# Fitting a nanobody to a cysteine-rich loop and its aromatic neighbors

An exposed loop offers backbone groups that need well-placed hydrogen bonds, while aromatic rings need nonpolar cover. This site, on a cytoplasmic protein from Deinococcus (possibly a single domain of it), posed both problems, with an acidic side chain among them.

Target sequence: MPEGTVTREEAIWQFCGFHRHLLKRSAQCGCFYCLRLFSPSEIEAWTDHEQTALCPHCCIDAVLPDVPLYVLDAELLRAMHEAFF

Starting nanobody: QVQLVESGGGVVQPGRSLRLSCAASGFISSNSPNGWYRQAPGKQRELVASIYLSATMTNYADSVKGRFTISRDNSKNTMYLQMNSLKPEDTAVYYCATYRRRYLGFEFYWGQGTQVTVSS

Predicted structure:
């Protein structure tokens, strides 16, 4: 039986939107569609009234900032990709 | 219901050009980017090009950069892929896709695909 109502990936999902303020504090970010890690300075376009980043490599708004809740690395991006794509 | 219909595929010689079209009907696409994907026999589907509707942002796979151009005609709700200098390795079924951002996750919509074959 499932043990909870919210998975770890579902909790992390909340950080891929309305996150401009978090990206301003991040040294690194990553897209869990195309699986690339990159600097927030590479972000060229925003949606949701300029609050949600679009990935500069694939245009999908699946960008995660670097926050203490998780370790932003390739393994996390793959797990998030499998959960949502 | 969202329906995406690709057209413009065919058989061409290396070095020639093709223009693919993707017409969308029904469900209004979100402000999310649209994309072209392709799948060659025995390979996984890969992103070829993407475009963001209102920000004129485009991205391309390294293998097609400089040769392919994605564009959109908002008045016709149609997305295009101009494919120049075609190579045999571009042979694949080409799909267009769009998605809606949901409260939790993304909901993708795919066309049925159009075949592009590049051979002498």
């Amino acid at each position: 039986m499932p043990e909870g109502t919210v998975t770890r990936e579902e909790a992390i999902w909340q950080f891929c939107g309305f996150h401009r303020h978090l990206l301003k504090r991040s040294a690194q970010c990553g897209c869990f569609y195309c699986l690339r890690l990159f600097s927030p300075s590479e972000i060229e376009a925003w949606t949701d009234h300029e609050q949600t980043a679009l990935c500069p490599h694939c245009c999908i708004d699946a960008v995660l900032p670097d926050v203490p809740l998780y370790v932003l690395d390739a393994e996390l991006l793959r797990a998030m990709h499998e959960a949502f794509f | 219901q969202v329906q995406l219909v690709e057209s413009g595929g065919g058989v061409v010689q290396p070095g020639r050009s093709l223009r693919l079209s993707c017409a969308a009907s029904g469900f209004i696409s979100s402000n999310s980017p649209n994309g072209w994907y392709r799948q060659a026999p025995g390979k996984q589907r890969e992103l070829v090009a993407s475009i963001y509707l209102s920000a004129t942002m485009t991205n391309y796979a390294d293998s097609v950069k400089g040769r392919f151009t994605i564009s959109r005609d908002n008045s016709k709700n149609t997305m295009y892929l101009q494919m120049n200098s075609l190579k045999p390795e571009d042979t694949a079924v080409y799909y267009c896709a769009t998605y809606r951002r949901r409260y939790l996750g993304f909901e993708f919509y795919w066309g049925q695909g159009t075949q592009v074959t590049v051979s002498s």

Every structure and binding outcome here was computed rather than measured. Numbering runs sequentially along each chain, without an antibody scheme. Each round made substitutions in the template, the best design up to that point.

At the start, the binder's CDR2 loop lay along target L54 to C59, while CDR3 reached target D61, W13, F32, F84 and F85.

## CDR3 and the aromatic patch

In round 1, the predicted effect of F108Y on binding was strongly unfavorable. Binder F108, in CDR3, had rested against target F85, and the variant could not be placed reliably. The contacts did not explain why an added hydroxyl cost so much.

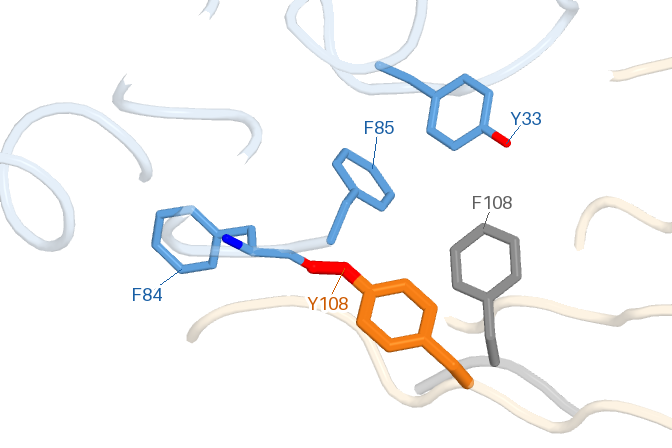
F108Y, with the old side chain in gray, the new one in orange, and target Y33, F84 and F85 in blue. Dashes in these pictures mark polar contacts in a single prediction; only those that persist from model to model count as bonds in the text.

The prediction for Y103L+F106H in round 2 was a large loss. In CDR3, binder Y103 had only grazed target W13, whereas F106 had nestled among target F32, D61, A62 and F85. No dependable binding mode emerged. A polar ring in that largely nonpolar spot was the likelier culprit, though the pair could not establish it.

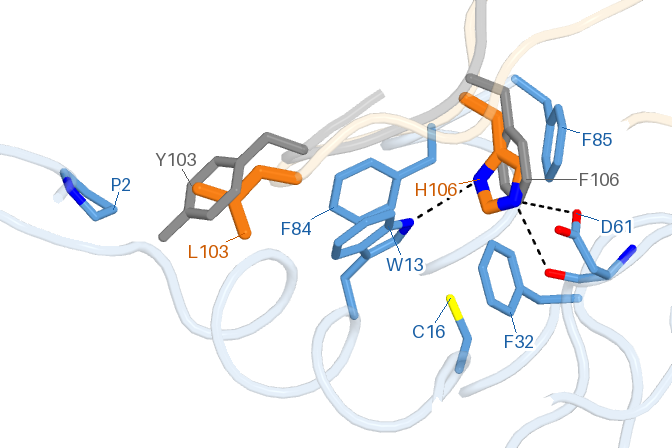
Y103L+F106H near target W13, F32, D61 and F85.

In round 3, F108L pushed predicted binding sharply downward. Leucine kept the position greasy but removed the ring that had met target F85, and the complex became uncertain. With tyrosine also faring badly, exact shape may have mattered.

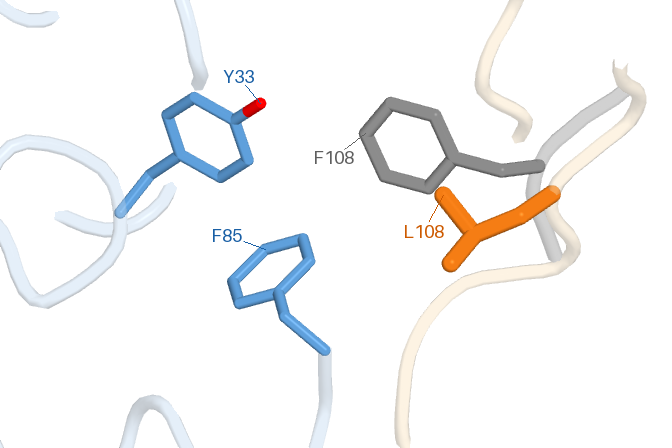
F108L beside target Y33 and F85.

Judged against the template, M57W+F106V in round 4 had a far looser predicted hold. Binder M57, in CDR2, had lain against target P56 and C59. The pair added bulk there while taking CDR3's ring away from target F32 and F85. No trustworthy pose resulted, and either change could have been responsible.

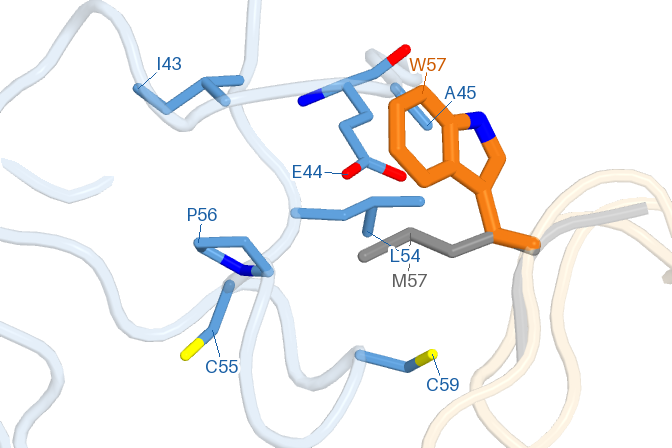
M57W laid onto the earlier design's pose, near target L54, P56 and C59.

## The loop's flank and the target aspartate

In round 5, Y52S had an unfavorable effect on modelled binding. Binder Y52, in CDR2, had hydrogen-bonded to target T47 and leaned on target L54. Serine, apparently too short for either job, merely brushed target L54 and C59. Binder P33 also lost its packing against target C59, as did binder N59 against target C58.

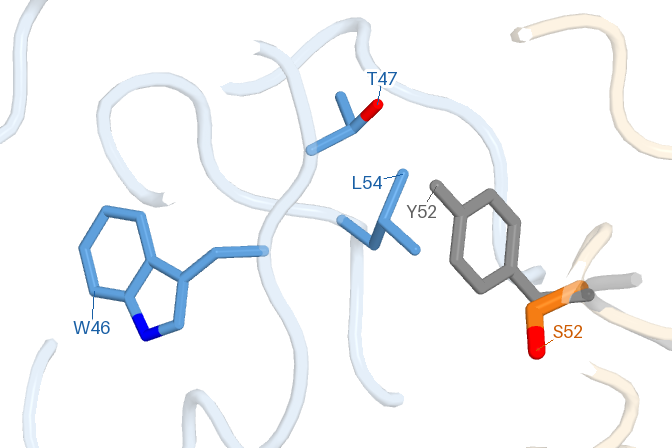
Y52S beside target W46, T47 and L54.

The computed call for R101M in round 6 was a heavy loss. Binder R101, in CDR3, had packed against target W13 and C16, hydrogen-bonded to the backbone of target C16 and D61, and formed a salt bridge with that aspartate. Methionine offers length without charge or hydrogen-bond donors, plausibly why no clear pose emerged.

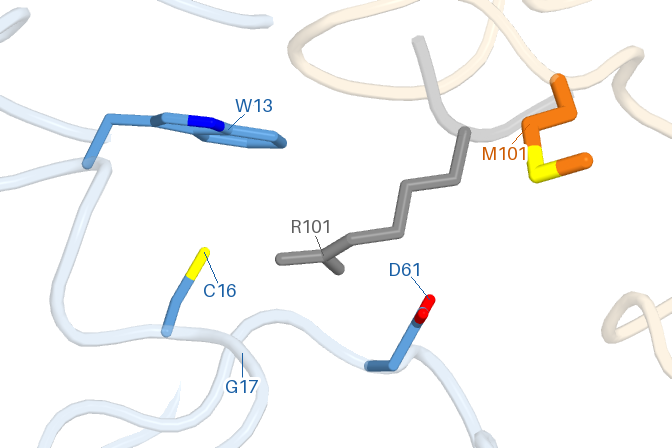
R101M laid onto the earlier design's pose, with target W13, C16 and D61.

Round 7's M57L moved predicted binding downward. The binder's methionine had spanned target P56 and C59, but leucine kept only the cysteine, and binder P33 lost its own contact there. A flexible, unbranched chain may have followed the loop better.

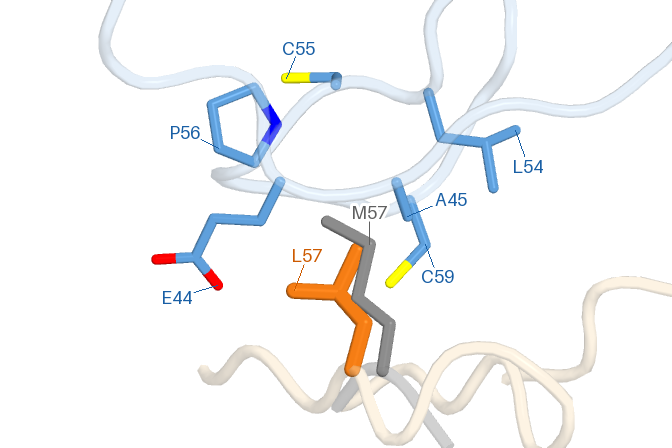
M57L near target L54, P56 and C59.

Compared with the template, Y99A in round 8 was predicted to hold far more loosely. Binder Y99, in CDR3, had covered target I60 and D61 and hydrogen-bonded to the aspartate's backbone and side chain. Alanine has neither ring nor hydroxyl, which probably explained the variant's uncertain placement.

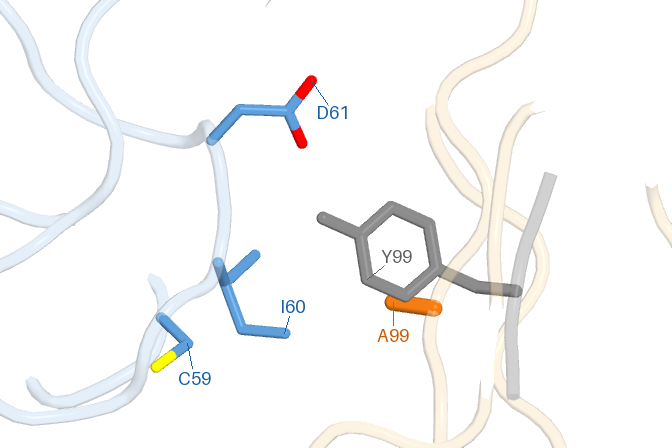
Y99A beside target C59, I60 and D61.

## The loop backbone and the helical rim

The modelled effect of P33V+N59M in round 9 was severely unfavorable. Binder P33, in CDR1, had touched target C59. Binder N59, in CDR2, had hydrogen-bonded to the backbone of target P56 and packed along target H57, C58 and C59. Losing that polar group may have hurt, but with paired changes and no reliable pose, the cause stayed open.

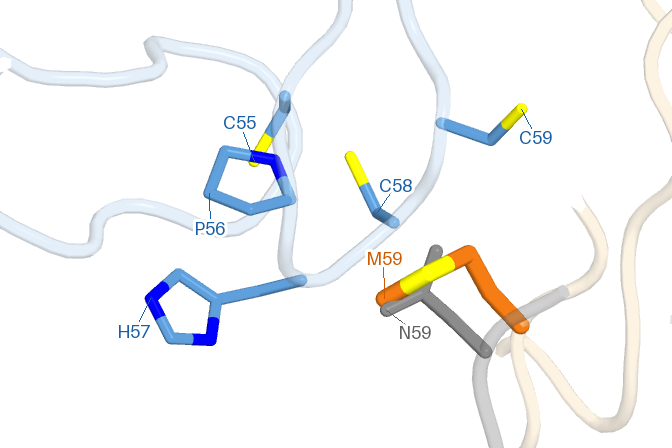
N59M alongside target P56, H57, C58 and C59.

For S50L+N59H in round 10, the prediction was a loss. Leucine at binder position 50, in CDR2, still met target C59 but gave up serine's hydrogen bond to the target C58 backbone. Binder H59 bonded to the backbone of target H57 instead of P56. Binder Y52 traded its bond to target T47 for the target C59 backbone, while binder P33 and L47 lost packing, suggesting that the bulkier pair shifted the fit.

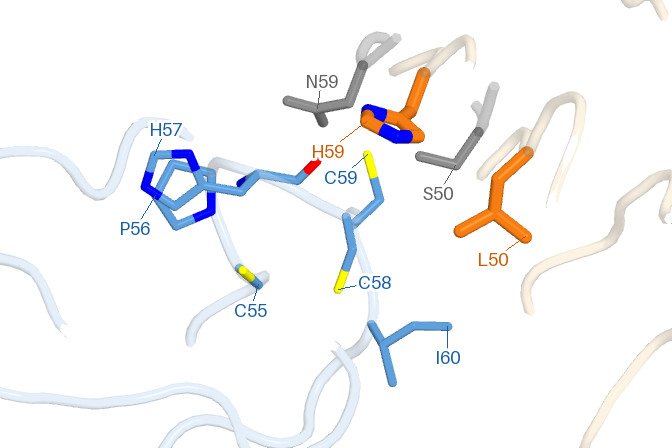
S50L+N59H near target H57, C58 and C59.

In round 11, A55I+L104Q drove expected binding steeply downward. Binder A55, in CDR2, had hardly reached target A45, while L104, in CDR3, had sat against target E10, W13 and F84. The variant had no convincing placement. Glutamine may have suited those rings poorly, or isoleucine may have crowded the edge.

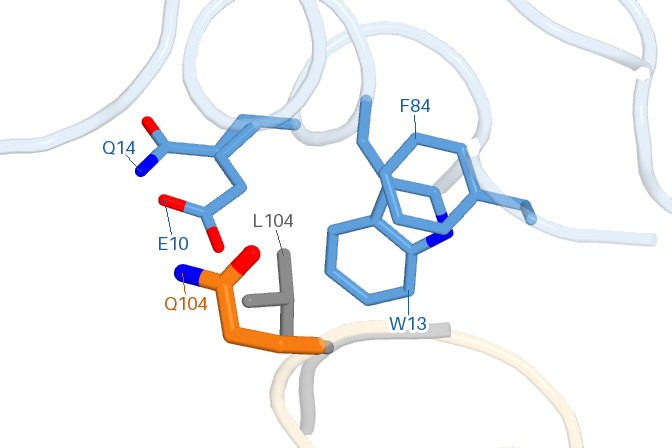
L104Q among target E10, W13 and F84.

Against the template, round 12's P33M+M57L had a much looser modelled grip. Both original binder residues had touched target C59, and the new complex was unresolved. M57L alone had cost less, so replacing the rigid proline probably added to the damage.

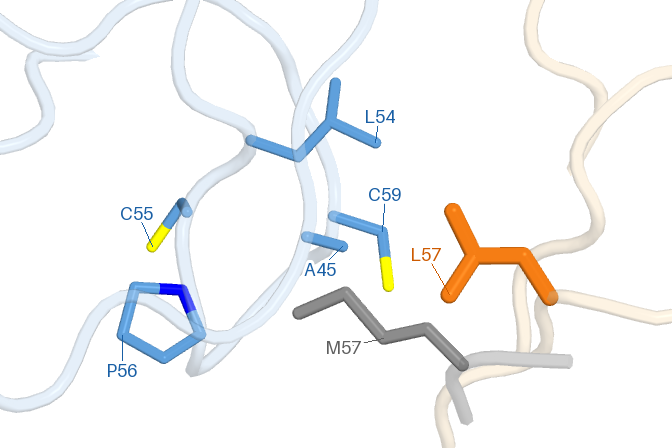
M57L with target A45, L54, P56 and C59.

In round 13, the predicted effect of N59S was favorable, and the variant became the template. Where the binder's asparagine had hydrogen-bonded to the backbone of target P56, serine bonded to that of target C58 and packed against that residue alone. A small polar group seemed to fit better despite touching less of the loop.

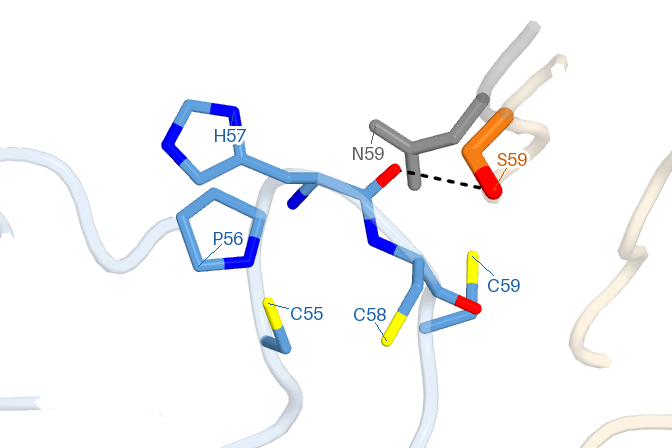
N59S alongside target P56, H57, C58 and C59.

The computed verdict on M57W+L104K in round 14 was a large loss. In the new template, binder M57 had contacted target L54, P56 and C59, and binder L104 had met target E10, W13 and F84. No credible pose remained. Lysine might have paired with the glutamate, but charge beside the rings, or tryptophan's bulk on the loop, could have outweighed that.

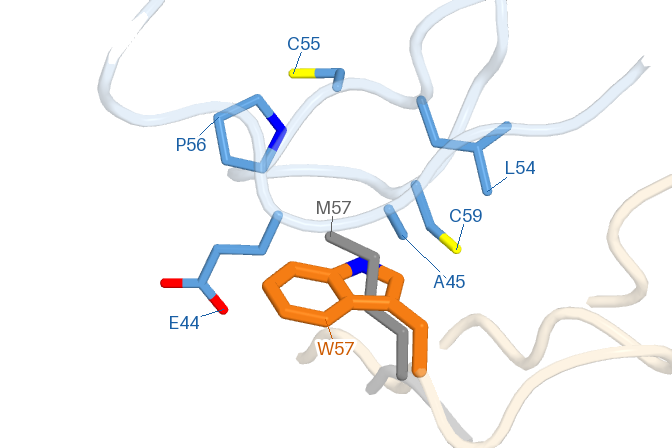
M57W near target L54, P56 and C59.

## The aspartate and its surroundings

Round 15's Y99R+F108Y pushed modelled binding downward. Binder R99 kept contact with target I60 and formed a salt bridge with target D61, but lacked tyrosine's packing and backbone bond there. The template's salt bridge between binder framework residue D62 and target R36 also disappeared. Binder Y108 still met target F85, so tyrosine could be accommodated in this setting, and neither substitution could be blamed alone.

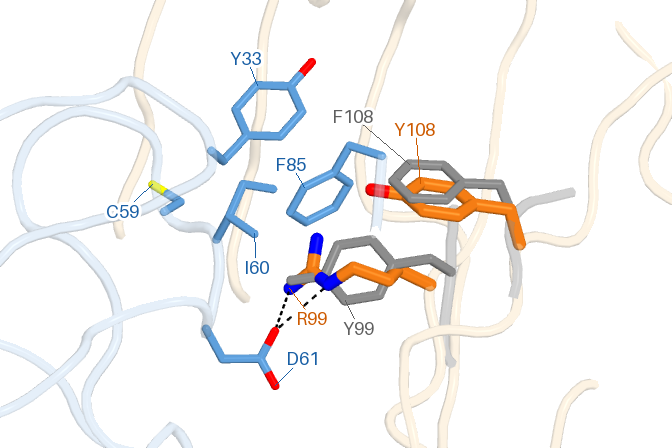
Y99R+F108Y with target I60, D61 and F85.

Relative to the template, R101I in round 16 had a far weaker predicted hold. Isoleucine could supply neither the salt bridge to target D61 nor the backbone bonds to target C16 and D61, and its pose was unreliable. As with methionine, nonpolar bulk seemed insufficient.

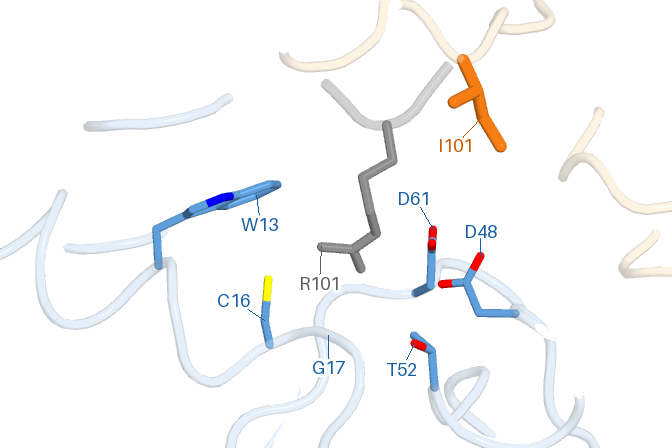
R101I laid onto the earlier design's pose, near target W13, C16 and D61.

In round 17, S50N+L104I had a favorable effect on computed binding, and both joined N59S in the template. Binder N50 preserved the bond to the target C58 backbone and the packing against target C59. Binder I104 kept target E10 and F84 but let go of W13. Meanwhile, binder R101 gained packing against target D61 and lost its bond to the target C16 backbone. These exchanges neither clearly explained the gain nor assigned it to one substitution.

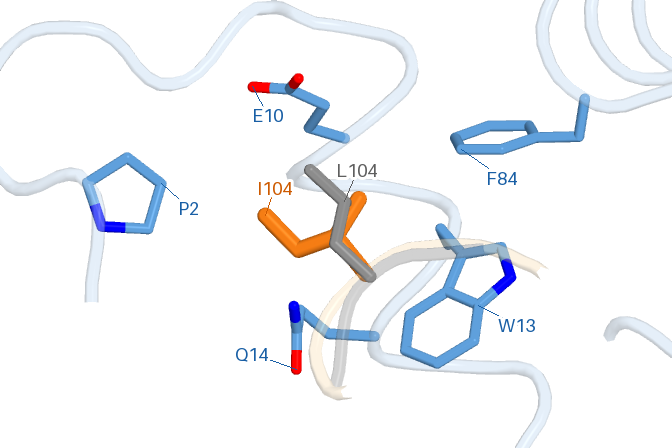
L104I among target E10, W13 and F84.

The prediction for Y103V in round 18 was essentially no change, and the template kept tyrosine. Binder Y103 had skimmed target W13 and Q14, and valine skimmed only W13. Binder P33 regained contact with target C59 without evident benefit. Position 103 appeared peripheral.

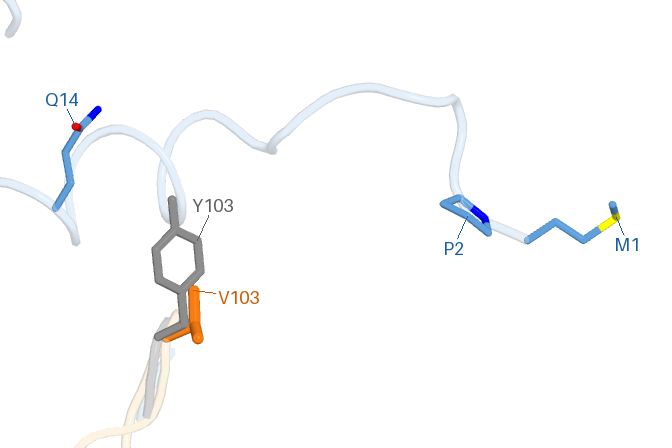
Y103V near target M1, P2 and Q14.

In round 19, F106H sent predicted binding far downward and was not kept. Histidine hydrogen-bonded to target W13 and packed against target W13, F32 and F85, but lost phenylalanine's contacts with target D61 and A62. Binder P33, R101 and F108 gained contacts with target I60, C16 and Y33, respectively, without rescuing it. The new bond probably could not repay burying a smaller, polar ring.

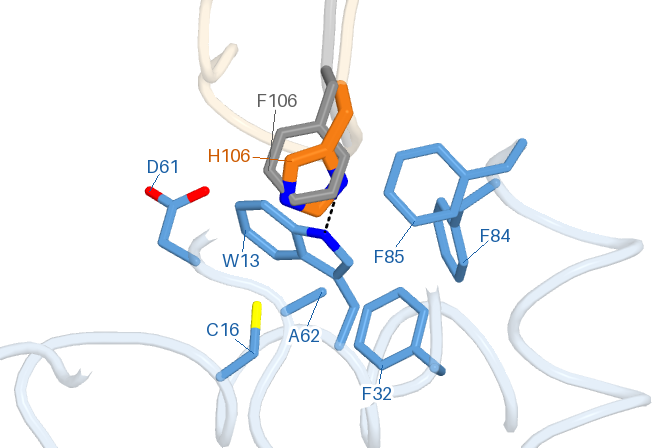
F106H among target W13, F32, D61, A62 and F85.

## The interface as a whole

The best design carried S50N+N59S+L104I and was predicted to bind far better than the start, with a confidently modelled interface.

Final sequence: QVQLVESGGGVVQPGRSLRLSCAASGFISSNSPNGWYRQAPGKQRELVANIYLSATMTSYADSVKGRFTISRDNSKNTMYLQMNSLKPEDTAVYYCATYRRRYIGFEFYWGQGTQVTVSS

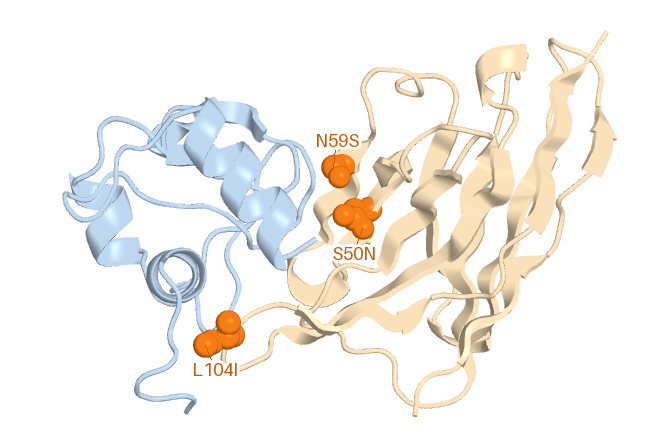
The final complex, with the target in pale blue, the binder in pale orange and the substituted side chains as orange spheres.

The predictions favored a CDR3 that surrounded target D61 with tyrosine at binder position 99 and arginine at 101, combining packing, backbone hydrogen bonds and charge. Against the target's aromatic rings, they favored phenylalanine at binder positions 106 and 108 and a branched nonpolar side chain at 104, while 103 tolerated valine.

Along the target's cysteine-rich loop, they favored compact polar residues at binder positions 50 and 59, able to hydrogen-bond to the target C58 backbone, flanked by tyrosine at 52 and flexible methionine at 57. The changes to avoid, by these predictions, were shrinking binder Y52 or Y99, stripping the charge from R101, making F106 polar or replacing F108. Extra bulk against the loop also looked unhelpful, though that evidence came only from paired substitutions.